Client: The target is a DUF2185 domain-containing protein from Sphingobacterium, and the binder is a nanobody.

Target sequence: MELINYFSDANEAVLTTSFVLNKTDQITRVYHHLEDGMWEFISDRAVEESDYKVISMEEILNTDEELLSLSDMERGFFAYRKEPNGTFEIKPSIL

Starting design: QVQLQESGGGLVQPGGSLRLSCAASGFLFRIQTYSWVRQAPGEGREWVSSIHKAIGAKMYDDSVKGRFTIARDNVKNTLYLLMDSLKSDDTAVYYCTTRVPGDEPYLYSHVWGQGTQVTVSS

The predicted pose of the binder on its target:
């Protein structure tokens, strides 16, 4: 499990959307939420509640190798990129 | 605006059980996740458990796995924390909290209840 060395737990539950999972959308935003430590991997698409999915950290990391660069991002931050293959920029996620 | 109010805390002996409740009111449509967080006197906040509203996925800190159960009643908009096998280390004020999408794109604000005291002592 090489991926577990970059993130705390490869089996950790993370949030994403069906559009990311079915490859319709590429991941453009990644949150590491402050209050619960939940990771969320989403696109810019506006989605409905039914579009959200929970999967393992290992599974989402297998969809995009660039995500490994975010392993040190602390709670209360998010990563954003304007272009699908662009470099993520990390910023605070709370007001 | 979202409001949260906890109840159900109290004094119990080690090994005892409690059920905490958190009533949610206001505009709840955009809420994804509800969480329980606790704070002992003179210490920082410690995440305890979360539940995803739509999916129902439940998450727990390792220190409470197997002893605590998070649940939500979608009809009453009430979050629960069922605490079994309580230990003195569980003594804390327990808060329910949620993140609410803010007016600024990509950013969140947090809403907290007032807290309910749980005291575990022999």
């Amino acid at each position: 499990m090489e991926l577990i060395n970059y993130f705390s737990d490869a089996n950790e539950a993370v949030l994403t959307t069906s559009f990311v999972l079915n490859k319709t959308d590429q991941i453009t935003r990644v949150y590491h939420h402050l209050e619960d430590g939940m990771w969320e991997f989403i696109s810019d698409r506006a989605v409905e509640e039914s579009d959200y999915k929970v999967i393992s950290m290992e599974e989402i990391l297998n969809t995009d190798e660039e995500l490994l660069s975010l392993s040190d991002m602390e709670r209360g931050f998010f990563a954003y990129r304007k272009e699908p293959n662009g470099t993520f920029e990390i910023k605070p996620s709370i007001l | 605006q979202v409001q949260l109010q906890e109840s159900g805390g109290g004094l119990v002996q080690p090994g005892g059980s409690l059920r905490l409740s958190c009533a949610a009111s206001g505009f709840l449509f955009r809420i994804q996740t509800y969480s329980w967080v606790r704070q002992a006197p003179g210490e920082g906040r410690e995440w305890v458990s979360s539940i995803h509203k739509a999916i129902g996925a439940k998450m727990y800190d390792d220190s409470v796995k197997g002893r605590f159960t998070i649940a939500r009643d979608n009809v009453k908009n009430t979050l629960y924390l069922l605490m079994d096998s309580l230990k003195s280390d569980d003594t804390a004020v327990y808060y329910c909290t949620t993140r609410v999408p803010g007016d600024e794109p990509y950013l969140y604000s947090h809403v907290w209840g007032q807290g309910t005291q749980v005291t575990v002592s022999s």

What does the site look like?

Consultant: It spans strands carrying target residues such as Tyr31, Met38, Val54 and Phe78, an acidic loop with Glu35 and Asp36, the helical Glu49, and the tail from Ser93 to Leu95. Numbering is sequential along each chain and follows no antibody scheme. All structures and binding effects here are computed predictions, not laboratory measurements.

Client: What is your verdict on the binder mutation Ala57Phe in the first round?

Consultant: Favourable; predicted binding goes up sharply. In CDR2, alanine only grazes target Val54, whereas phenylalanine rests against Ala13, Met38 and Val54, probably covering a hydrophobic patch that a methyl group cannot span. Among other shifts, binder Ser50 gains a hydrogen bond to target Asp36. This becomes the best design so far.

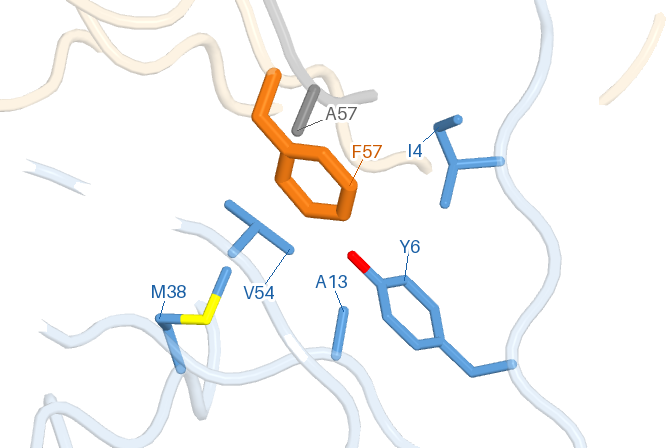
Ala57Phe beside target Ala13, Met38 and Val54, with the old side chain gray, the new one orange and target residues blue. Dashes in these pictures mark polar contacts in a single prediction; the text follows the consensus of the predictions, so the two can differ.

Client: Is adding His52Leu/Ala54Lys likely to harm binding?

Consultant: Yes, it is predicted to be very harmful, so it is dropped. In CDR2, His52 lies against target Leu15 and Tyr52, while leucine makes only glancing contacts. Lys54 touches target Glu49 and Ser50 without forming a salt bridge. Either mutation could be responsible.

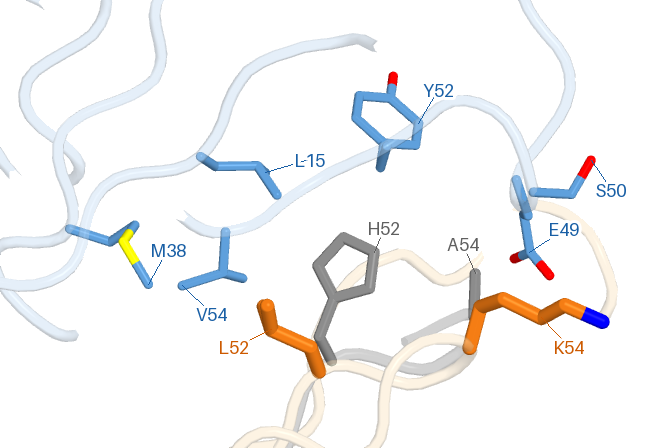
His52Leu/Ala54Lys with target Leu15, Glu49, Ser50 and Tyr52.

Client: Could Phe57Tyr/Gly102Ser boost affinity?

Consultant: Yes, it boosts predicted binding, and both mutations are carried forward. Tyrosine covers the same patch as phenylalanine, and Ser102 in CDR3 settles against target Leu95, which glycine hardly reaches. That added contact may help, but the two effects cannot be separated.

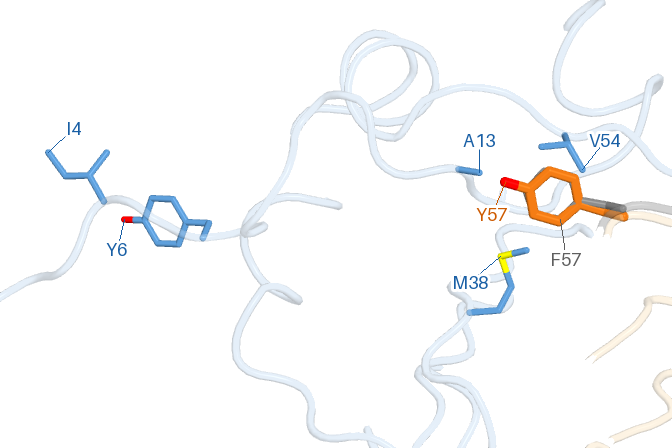
Phe57Tyr with target Ala13, Met38 and Val54.

Client: Does Tyr108Ser weaken or strengthen the binder's grip?

Consultant: It greatly weakens the predicted grip. In CDR3, Tyr108 leans on target Tyr31 and His33 while its backbone pairs with those of Ser93 and Leu95. The serine variant cannot be placed reliably, so lost ring packing is only a plausible explanation.

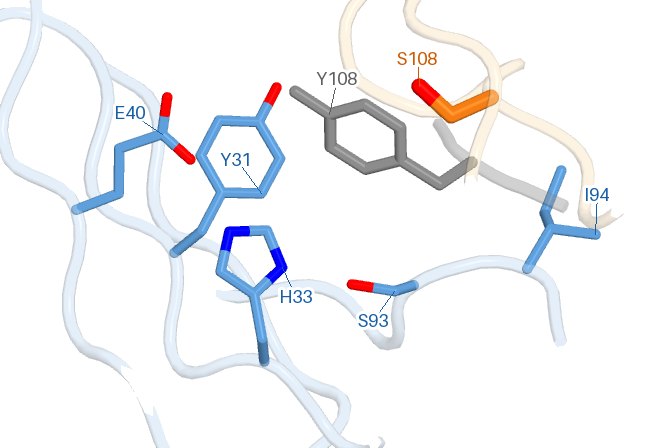
Tyr108Ser with target Tyr31, His33 and Ser93.

Client: How would you judge Tyr57Ala?

Consultant: Unfavourable; computed binding goes down steeply. The ring's contacts with target Ala13, Met38 and Val54 disappear, and alanine finds no lasting replacement. This supports the idea that the patch needs a large side chain.

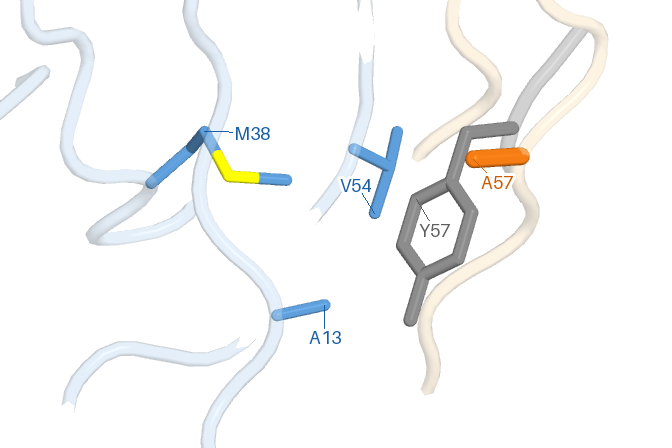
Tyr57Ala with target Ala13, Met38 and Val54.

Client: Is Arg99His/Leu107Asn likely to be harmful?

Consultant: Yes, the predicted harm is large. In CDR3, Arg99 hydrogen-bonds to target His33 and forms a salt bridge with Glu35; histidine merely touches His33. Asn107 bonds to the target backbone at Pro92 and Ile94, while binder Tyr108 loses both backbone bonds to the tail. Both changes may contribute.

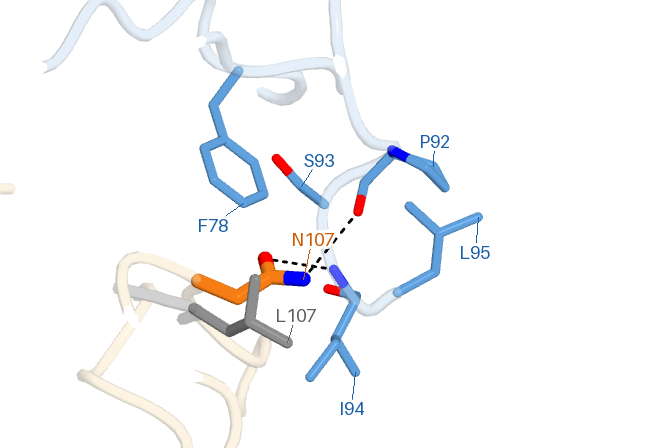
Leu107Asn with target Phe78, Pro92, Ile94 and Leu95.

Client: Could Arg99Ala raise affinity?

Consultant: No, it is expected to reduce binding greatly. Alanine keeps none of arginine's contacts with target His33 and Glu35. This single mutation suggests that a long, positive side chain matters beside the acidic loop.

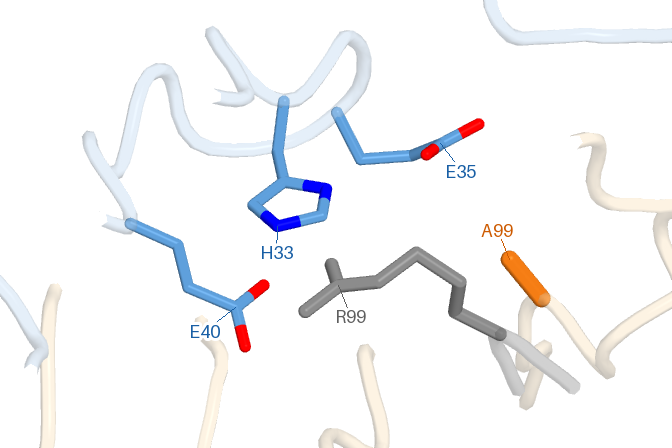
Arg99Ala with target His33, Glu35 and Glu40.

Client: Does Thr33His/Arg99Tyr loosen or tighten the grip?

Consultant: It loosens the modelled grip considerably. In CDR1, the new histidine hydrogen-bonds to target Asp36, which threonine only skims. Binder Tyr99 hydrogen-bonds to target Glu35, but the salt bridge is gone. The new bonds may be a poor substitute for that charge pair.

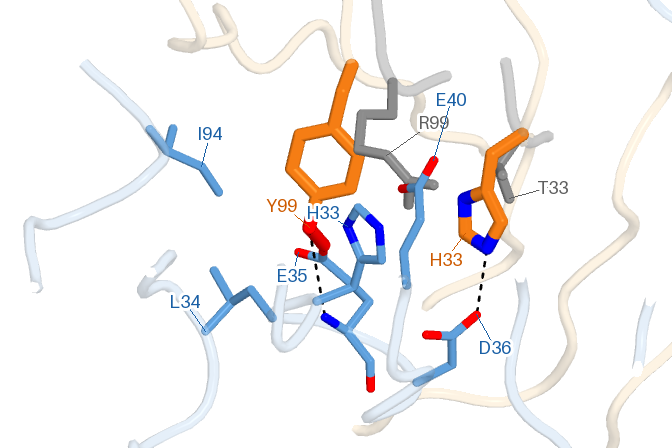
Thr33His/Arg99Tyr with target His33, Glu35, Asp36 and Ile94.

Client: What verdict would you give Ala54Lys alone?

Consultant: Unfavourable; predicted binding goes down. Lysine keeps alanine's contact with target Glu49 and adds target Ser50, so the contacts do not explain the loss. Placing a positive charge near an acid does not guarantee a salt bridge.

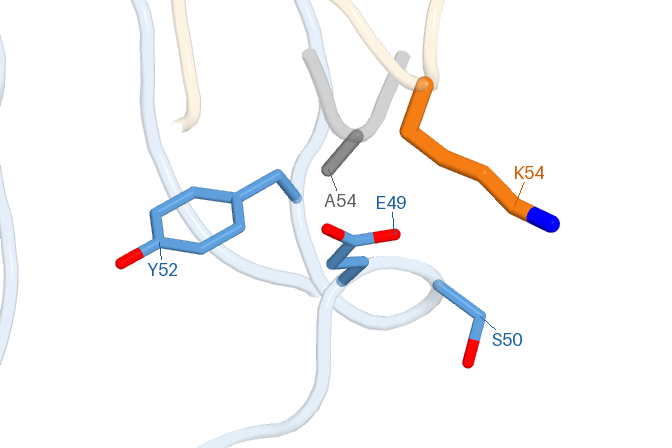
Ala54Lys with target Glu49, Ser50 and Tyr52.

Client: Is Gln32Glu/Met59Tyr likely to hurt binding?

Consultant: Yes, severely, according to the prediction. Gln32 in CDR1 brushes target Tyr52, and Met59 in CDR2 sits against target Asp36 and Met38. The variant has no dependable arrangement on the target. Extra negative charge near an acidic surface, or a rigid ring replacing a flexible chain, could be the cause.

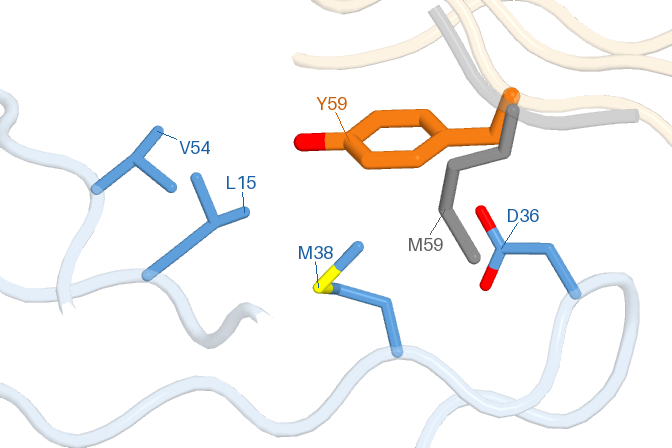
Met59Tyr with target Leu15, Asp36 and Met38.

Client: Could Tyr108Leu improve affinity?

Consultant: No, it reduces predicted binding, though less than serine does. Leucine preserves both backbone bonds and the contact with target Tyr31, but loses target His33. Hydrophobic bulk seems to do part of the aromatic ring's job.

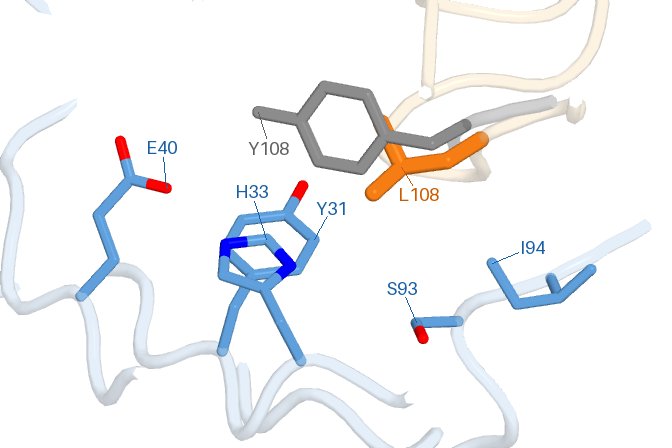
Tyr108Leu with target Tyr31, His33 and Ser93.

Client: Does Leu107Asn by itself weaken or strengthen the hold?

Consultant: It weakens the computed hold greatly, even with Arg99 intact. Leucine nestles against target Phe78, Ser93 and Leu95. Asparagine gives up Leu95 and bonds to the backbone of Pro92 and Ile94, while binder Tyr108 switches a backbone bond from target Ser93 to Ile94. A polar group here probably sacrifices hydrophobic packing and disturbs the pairing with the tail.

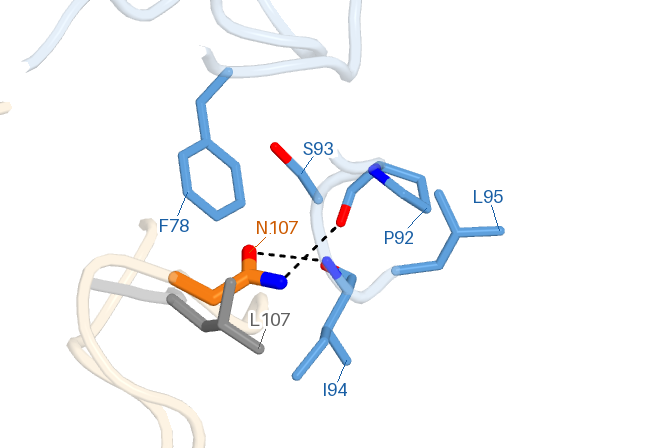
Leu107Asn with target Phe78, Pro92, Ser93, Ile94 and Leu95.

Client: What is the verdict on Ile55Thr?

Consultant: Favourable; predicted binding goes up, making this the best design so far. Both side chains contact target Tyr52 and Val54 from CDR2, so the contacts leave the gain unexplained. Threonine keeps a branched shape while being smaller and more polar, which may suit this spot.

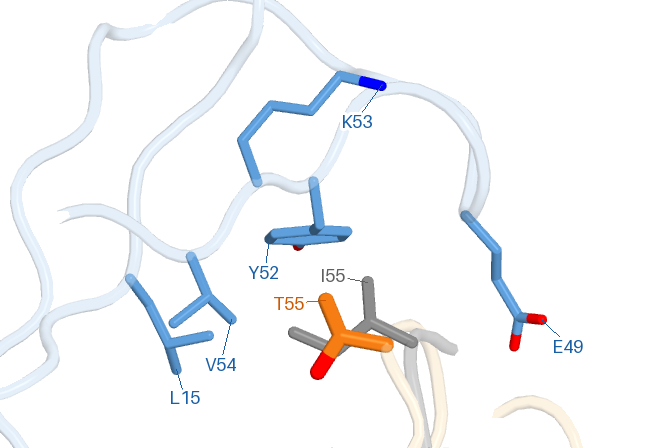
Ile55Thr with target Tyr52, Lys53 and Val54.

Client: Is Ala54Ile/Tyr57Phe likely to harm that design?

Consultant: Yes, a large loss is predicted. Both positions keep their partners, but binder His52 loses target Tyr52, and binder Lys53 loses its salt bridge to target Glu49. Isoleucine may crowd its CDR2 neighbours, though removing the tyrosine hydroxyl could also matter.

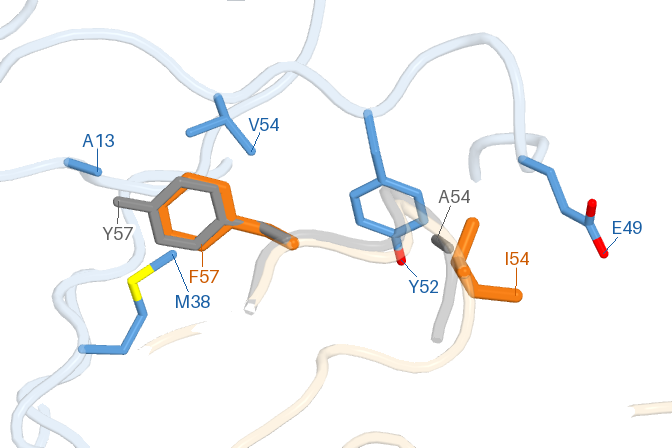
Ala54Ile/Tyr57Phe with target Ala13, Met38, Glu49, Tyr52 and Val54.

Client: Could Lys53Leu in the binder boost affinity?

Consultant: No, it is expected to reduce binding. The salt bridge with target Glu49 gives way to a faint contact. Binder Ile31 and Thr55 pick up some packing, but apparently too little to replace the charge pair.

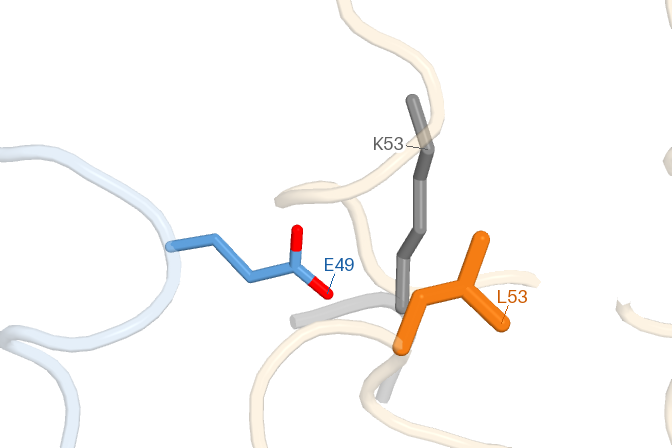
Lys53Leu with target Glu49.

Client: Does Phe29Gly/Ala54Ile weaken or strengthen the grip?

Consultant: It weakens the predicted grip sharply. Ile54 retains target Glu49 but loses alanine's contact with Tyr52. Phe29 in CDR1 has no stable target contact, and glycine scarcely reaches Glu49. Bulk at position 54 is again a suspect, but glycine could also loosen CDR1.

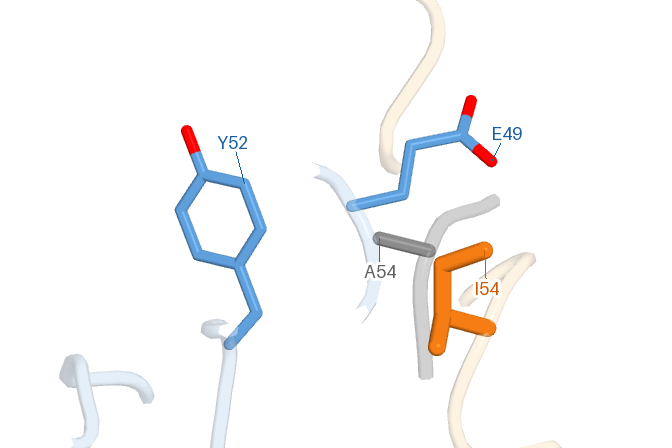
Ala54Ile with target Glu49 and Tyr52.

Client: How do you rate Tyr57Met/Arg99Lys?

Consultant: Unfavourable; modelled binding falls a long way. Methionine keeps target Met38 and Val54 but trades Ala13 for Leu15. Lysine retains the salt bridge to target Glu35 and the hydrogen bond to His33, yet neither it nor binder Tyr108 now packs against that histidine. Shape may matter at both positions.

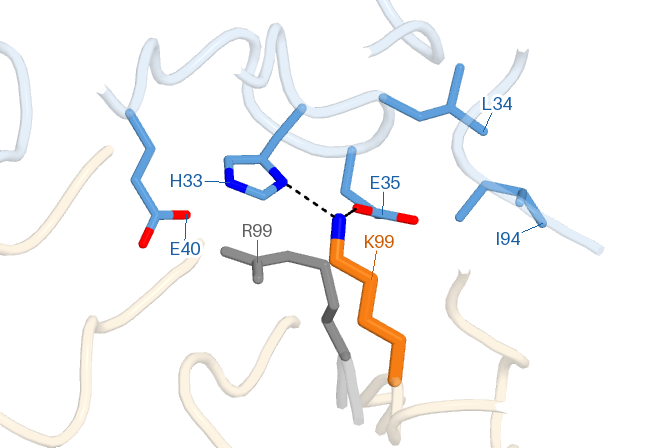
Arg99Lys with target His33, Glu35 and Glu40.

Client: Is Arg99Lys/Tyr106Ile likely to be harmful?

Consultant: Yes, it is predicted to be very harmful. Lysine keeps arginine's partners, and Ile106 in CDR3, like tyrosine, contacts target Arg29, Phe78 and Tyr80 and makes a backbone hydrogen bond to Tyr31. The contacts therefore offer no explanation. The flat guanidinium and aromatic groups may fit more closely, but neither mutation is isolated.

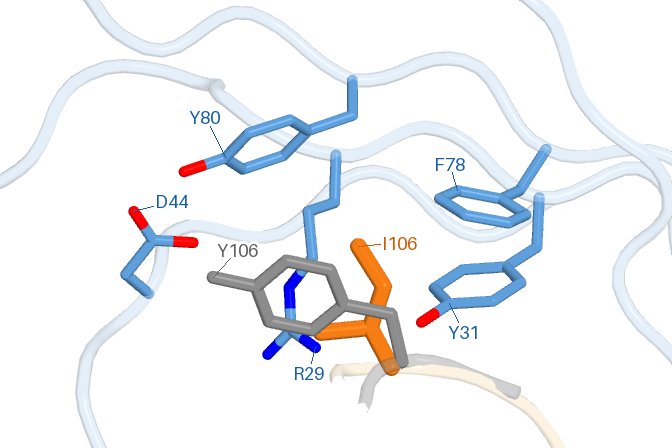
Tyr106Ile with target Arg29, Tyr31, Phe78 and Tyr80.

Client: Which design ranks highest overall?

Consultant: The one carrying Ile55Thr/Ala57Tyr/Gly102Ser, which is predicted to bind far better than the start.

Final design: QVQLQESGGGLVQPGGSLRLSCAASGFLFRIQTYSWVRQAPGEGREWVSSIHKATGYKMYDDSVKGRFTIARDNVKNTLYLLMDSLKSDDTAVYYCTTRVPSDEPYLYSHVWGQGTQVTVSS

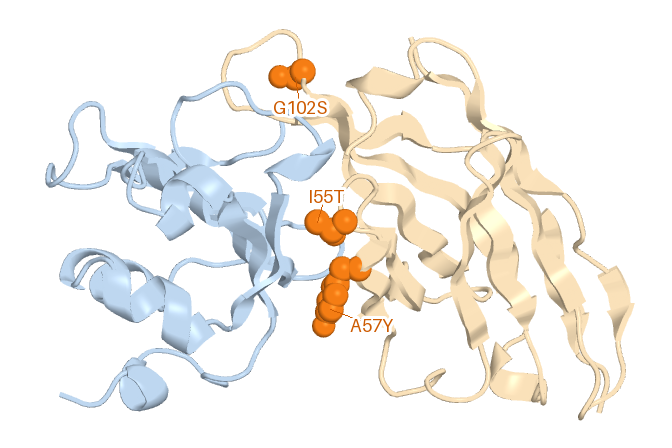
The whole final complex, with the target pale blue, the binder pale orange and the side chains that differ from the start as orange spheres.

Client: What does this target want from a binder?

Consultant: In CDR2, the predictions favour an aromatic ring at binder position 57 over target Ala13, Met38 and Val54, lysine at 53 to pair with target Glu49, a small alanine at 54 and threonine at 55. In CDR3, they favour arginine at 99 against target His33 and Glu35, hydrophobic leucine at 107 beside target Phe78 and Leu95, and tyrosine at 108, with its ring on target Tyr31 and His33 and its backbone paired with the tail. Binder His52, Met59, Ser102 and Tyr106 also look worth keeping, although their evidence comes only from paired mutations.

The predictions argue against shrinking binder positions 57 or 108, removing the positive charge at 53 or 99, enlarging 54, or putting a polar amide at 107. Extra hydrogen bonds do not appear to repay the loss of close packing or a salt bridge.